Client: The target is the toxin ParE4 from Caulobacteraceae, possibly just one domain of it. The site is mostly helical, with hydrophobic side chains set among charged ones. How can a nanobody cover the first while accommodating the second?

Target: MSARYSNAAKRDLIAIYLDGEAMFGSRQAEAYTTGLGATVRMIGDYPLASRLRTELDLPVRVRTYKAHVIIYVIEEGGVLVLRFRHGHEDWQSDPLGGDVHKDTQ

Starting nanobody: QVQLVESGGGLVQAGDSLRLSCAASGRTDSIGAMGWFRQAPGKERERVASILWSLGVADYADSVKGRFTISRDNAKRTLYLQMNTLKPEDTAVYYCAAFRSRNLYYWGQGTQVTVSS

Computed backbone of the complex, before any changes:
């Protein structure tokens, strides 16, 4: 099953790279975002391995990679990654939101 | 130090297509994210498109989605912007940028794109 990124998820990935570059340098930021990409590919291969979170206002599936949570759904045509959220954000109350670092400008 | 050189700008008519190129040279091995920005006269510089180099993941400003495509040639260390269905409001100086961080960029000198009606 293929996996794709929403526009918000693409912005999240770029921001994660830039934050990691600033804090840890380009080698570690590259390794981290490459690892996120590999995890998304694995989600595409095993989309049902994470349970559907029906207790949330929007039913989504969730997979953790290190400091981040990958929020996705299964739709016709494959997996759609909706967001990458930092694990310590209150993503459970607002899985698609994020109020601080997803500025489109 | 990284050097960025844009090319491909020019004068075109509304509805035309144009392809911009950005050649990166110097210490490019630490550059993992790049983008295109533009600045129209009297306006602030705005982001047009960004790409994460390793994964090829790209994001676009709403004003250009479906018309513009950012892409890369990894072997040539060259970034492209394919601009289709150009409008007069796309008239601007277009800048290539390589990101060092959220707040630190390397910039090219810019290339003028003028779209007449």
């Amino acid at each position: 099953m293929s996996a794709r990124y929403s526009n918000a998820a693409k912005r999240d990935l770029i921001a994660i790279y830039l934050d990691g570059e600033a804090m840890f340098g380009s080698r570690q930021a590259e390794a981290y975002t490459t690892g996120l990409g590999a995890t998304v590919r694995m989600i595409g291969d095993y989309p049902l391995a994470s349970r559907l979170r029906t207790e949330l206002d929007l039913p989504v599936r969730v997979r953790t990679y290190k400091a981040h949570v990958i929020i996705y759904v299964i739709e016709e045509g494959g997996v759609l990654v909706l967001r990458f959220r930092h694990g310590h954000e209150d993503w459970q109350s607002d899985p698609l939101g994020g109020d601080v670092h997803k500025d489109t400008q | 130090q990284v050097q960025l050189v844009e090319s491909g700008g020019g004068l075109v008519q509304a509805g035309d297509s144009l392809r911009l190129s950005c050649a990166a040279s110097g210490r490019t091995d630490s550059i993992g994210a790049m983008g295109w920005f533009r600045q129209a006269p009297g306006k602030e510089r705005e982001r047009v498109a960004s790409i994460l180099w390793s994964l090829g993941v790209a994001d676009y400003a709403d004003s250009v989605k479906g018309r513009f495509t950012i892409s890369r040639d990894n072997a040539k260390r060259t970034l492209y912007l394919q601009m289709n269905t150009l409008k007069p409001e796309d008239t601007a100086v277009y800048y290539c940028a390589a990101f060092r961080s959220r707040n630190l960029y390397y910039w090219g000198q810019g290339t003028q794109v003028t779209v007449s009606s």

Consultant: The structures and every change in binding come from computation, not measurement. Numbering runs sequentially along each chain, without an antibody scheme. Initially, the binder's CDR1 meets target Y17, CDR2 reaches from target Y5 to G37, and CDR3 lies against target L18 and D19.

Client: What does S to Y at binder position 50, in CDR2, do?

Consultant: It is expected to hurt. Serine only grazes target I14, whereas tyrosine packs against I14 and L18. But the binder shifts and loses its salt bridges to target R11 and D19, suggesting that the ring is too bulky here.

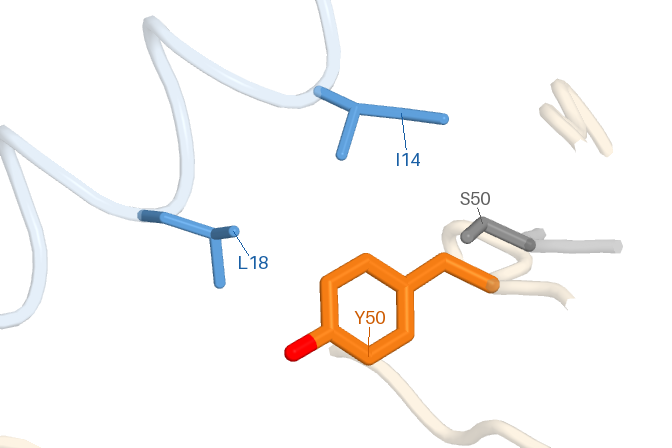
S to Y at position 50 near target I14 and L18, with the old side chain gray, the new one orange and target residues blue. The close-ups each come from a single predicted structure, whose polar contacts are dashed; the text follows the consensus of the predictions, so the two can differ.

Client: And G to Y at position 32, in CDR1?

Consultant: It ranks far lower. Glycine's backbone hydrogen-bonds to target Y17, while the variant has no reliable placement. That close approach may leave no room for a ring.

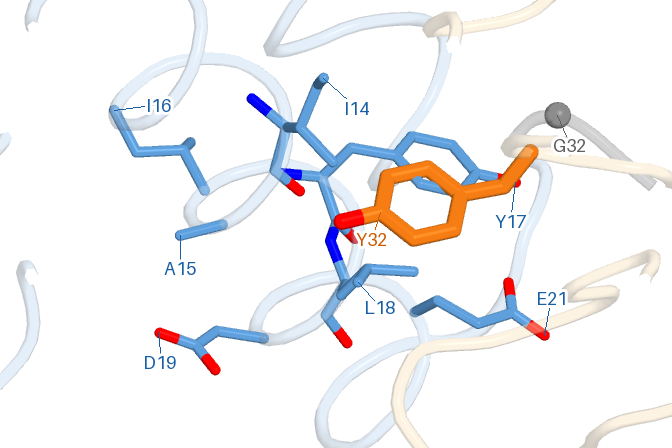
G to Y at position 32, overlaid on the earlier pose near target Y17 and L18.

Client: Next door, A to Q at position 33?

Consultant: The calculation strongly disfavors it. Alanine rests against target Y17; with glutamine, the binding arrangement becomes uncertain. A polar amide may suit this hydrophobic patch poorly.

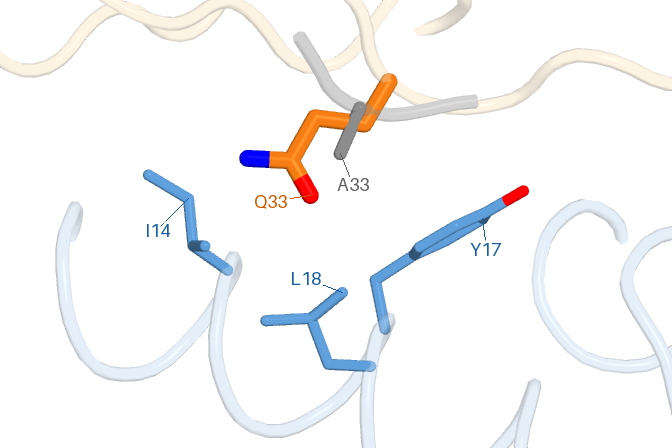
A to Q at position 33, with target I14, Y17 and L18.

Client: How about R to Y at position 100, in CDR3?

Consultant: Computed binding holds level. Either side chain only brushes target E21, and small contact gains elsewhere bring no clear benefit.

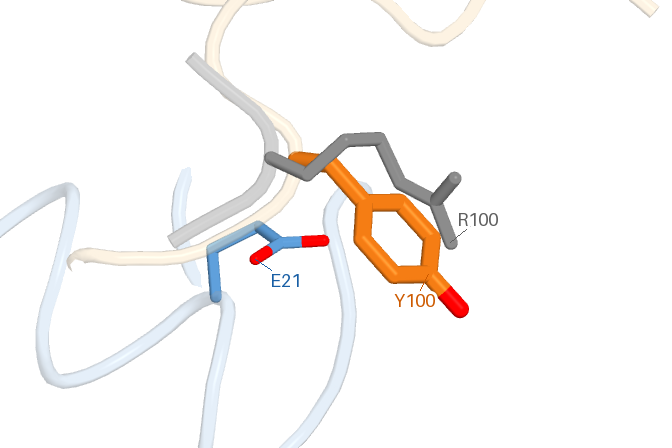
R to Y at position 100, with target E21.

Client: S to G at position 54, in CDR2?

Consultant: The rank is about the same. Serine lies against target E30 and glycine hardly reaches it, so that contact seems dispensable.

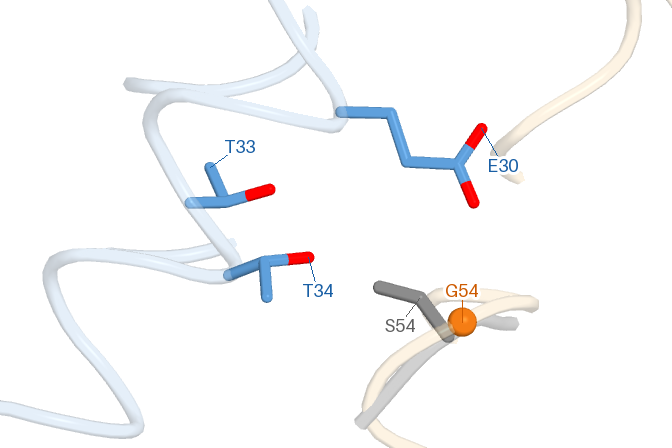
S to G at position 54, with target E30, T33 and T34.

Client: What about A to M at position 33?

Consultant: This is expected to enhance affinity, and it becomes the best design so far. Methionine keeps target Y17 and adds I14. Binder S30 gains a hydrogen bond to target E30, while G32 loses its bond to Y17. Since glutamine is similar in length, hydrophobic character probably makes the difference.

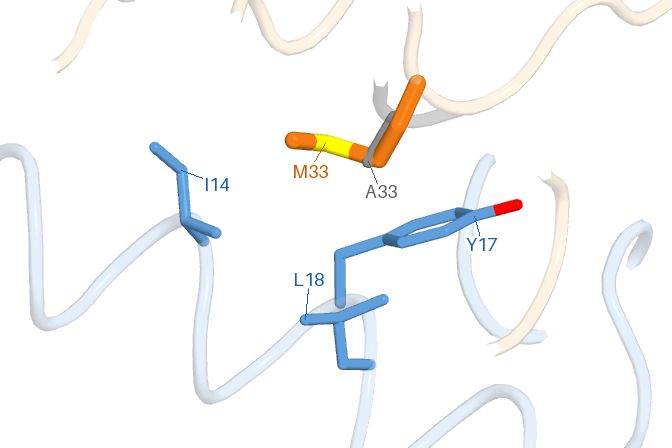
A to M at position 33, with target I14, Y17 and L18.

Client: On that background, L to S at position 55, in CDR2?

Consultant: Computed binding goes down sharply. Leucine covers target L13, T33 and G37, and the serine variant cannot be placed with confidence. A small polar group probably cannot replace that nonpolar cover.

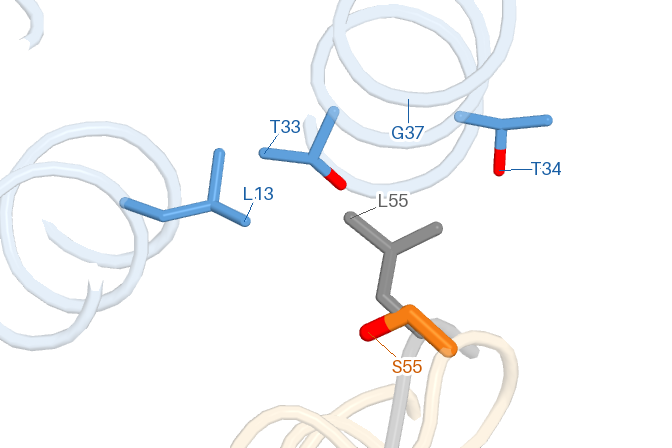
L to S at position 55, with target L13, T33, T34 and G37.

Client: Suppose we combine M to A at position 33, S to I at 50 and S to G at 101?

Consultant: The combination ranks higher and is now the best design so far. Alanine gives up target I14, but isoleucine packs there, where serine scarcely reached, and binder L52 adds target L13 and I14. In CDR3, glycine forms a backbone hydrogen bond to target E21, which serine only skimmed. Isoleucine may fill the space without tyrosine's bulk, though no single substitution can take the credit.

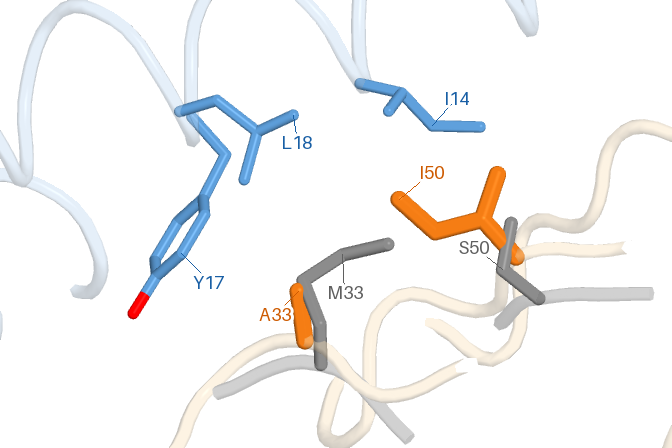
M to A at position 33 and S to I at 50, with target I14, Y17 and L18.

Client: From there, A to F at position 58, in CDR2?

Consultant: It is expected to hurt considerably. Both residues make only glancing contact with target K10 and I14, and binder L55 loses target L13. These contacts do not explain so large a drop.

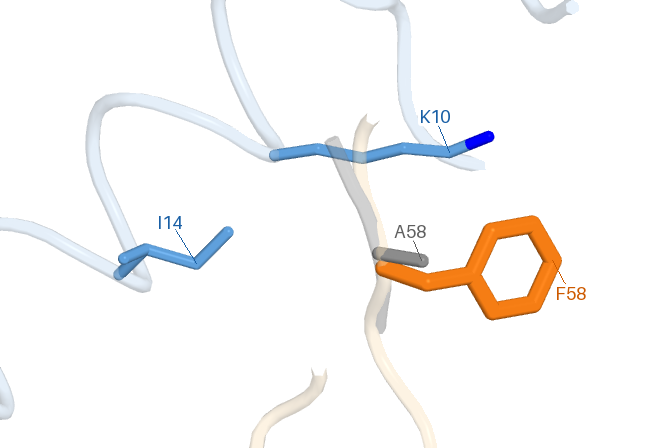
A to F at position 58, with target K10 and I14.

Client: What of S to L at position 30, R to K at 100 and R to F at 102 together?

Consultant: The calculation shows no real preference. Leucine loses serine's backbone hydrogen bond to target S26, while lysine gains one there in place of arginine's salt bridge to E21. Phenylalanine trades a salt bridge to target D19 for packing on M23, F24 and G25 and a backbone bond to E21. Gains and losses may cancel.

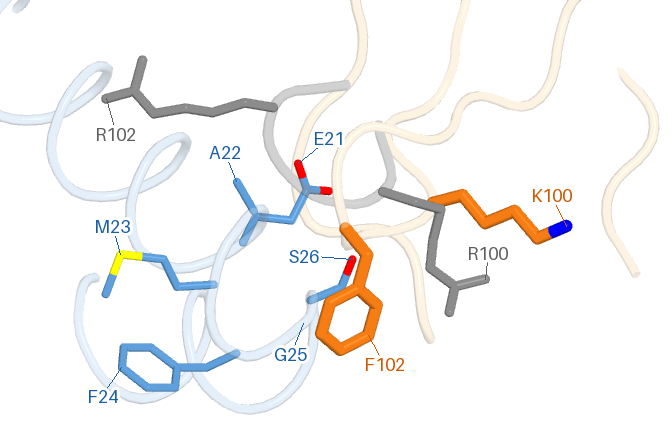
R to F at position 102 and R to K at 100, with the old binder overlaid on the new pose near target E21 to S26.

Client: L to I at position 55?

Consultant: Predicted affinity is essentially unchanged. Isoleucine keeps target T33 but lets go of L13, so another sizable aliphatic side chain appears to suffice.

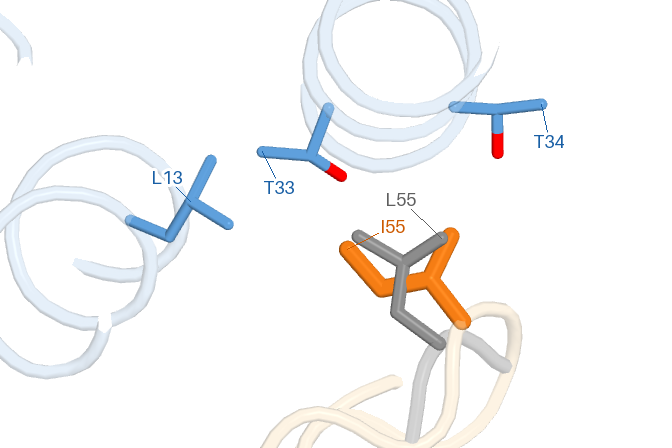
L to I at position 55, with target L13, T33 and T34.

Client: R to P at position 102?

Consultant: It ranks about level. Proline sits against target A22 and gives up arginine's salt bridge to D19, which therefore seems replaceable.

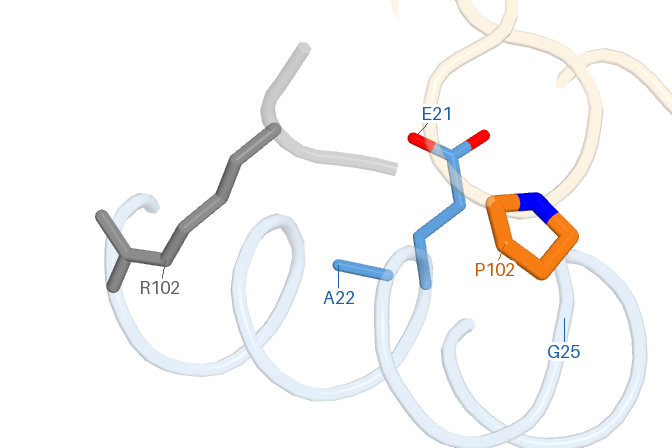
R to P at position 102, with the old binder overlaid on the new pose near target E21, A22 and G25.

Client: V to A at position 57, in CDR2?

Consultant: This is expected to reduce affinity greatly. Valine nestles among target Y5, K10, L13 and I14, whereas alanine retains only K10. The binder's links to target S26 and R11 also go. Valine's branches probably fill a hollow that anchors the loop.

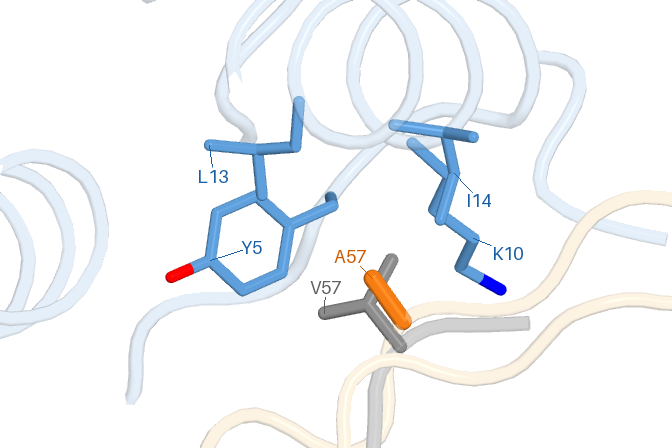
V to A at position 57, with target Y5, K10, L13 and I14.

Client: L to G at position 55?

Consultant: Computed binding goes down. Leucine's packing on target L13 and T33 disappears, and glycine makes no lasting contact. Along with serine and isoleucine, this points to a need for hydrophobic bulk.

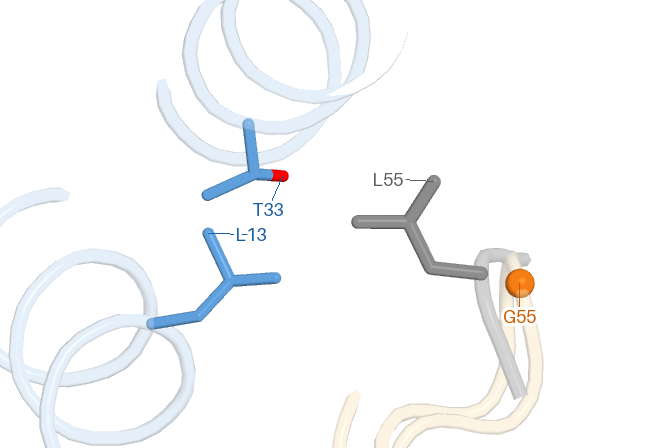
L to G at position 55, with target L13 and T33.

Client: G to A at position 101?

Consultant: The calculation disfavors it. The backbone bond to target E21 survives, and neighboring residues gain hydrogen bonds while binder S30 loses one to target S26. The contacts give no clear reason; the loop may prefer glycine's backbone freedom.

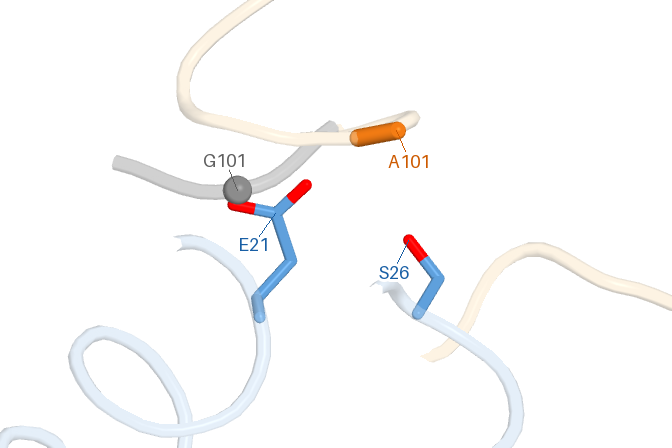
G to A at position 101, with the old binder overlaid on the new pose near target E21 and S26.

Client: F to P at position 99, in CDR3?

Consultant: It is expected to help, and is carried forward. Phenylalanine lies on target L18, whereas proline packs against E21. Binder R102 gains a backbone-to-backbone hydrogen bond with target A22, although D59 loses its salt bridge to R11. Proline may hold the loop in a suitable shape.

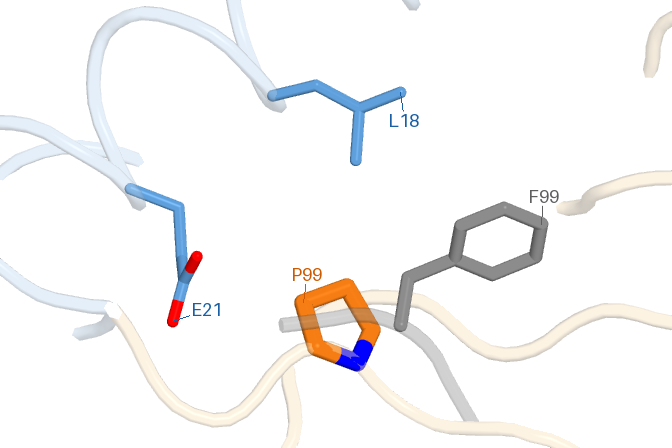
F to P at position 99, with target L18 and E21.

Client: Which design is best overall?

Consultant: That one, carrying I50, P99 and G101. It ranks far higher than the start, with a confidently modelled interface.

Final nanobody: QVQLVESGGGLVQAGDSLRLSCAASGRTDSIGAMGWFRQAPGKERERVAIILWSLGVADYADSVKGRFTISRDNAKRTLYLQMNTLKPEDTAVYYCAAPRGRNLYYWGQGTQVTVSS

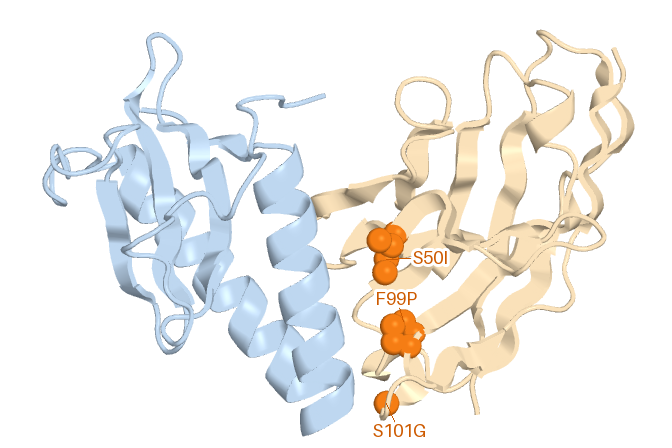
The final complex, with the target pale blue, the binder pale orange and side chains that differ from the start as orange spheres.

Client: So what does this target want from a binder?

Consultant: The predictions favor aliphatic cover from CDR2: I50 and L52 over target L13, I14, Y17 and L18, valine at 57 among target Y5, K10 and L13, and leucine or isoleucine at 55 against target T33. Near target Y17, they favor glycine at 32 and alanine or methionine at 33. In CDR3, they favor P99 and G101 beside target E21, with backbone hydrogen bonds to E21 and A22. Positions 54, 100 and 102 appear tolerant, and individual salt bridges seem expendable. They argue against aromatic rings at 32, 50 and 58, glutamine at 33, and shrinking 55 or 57.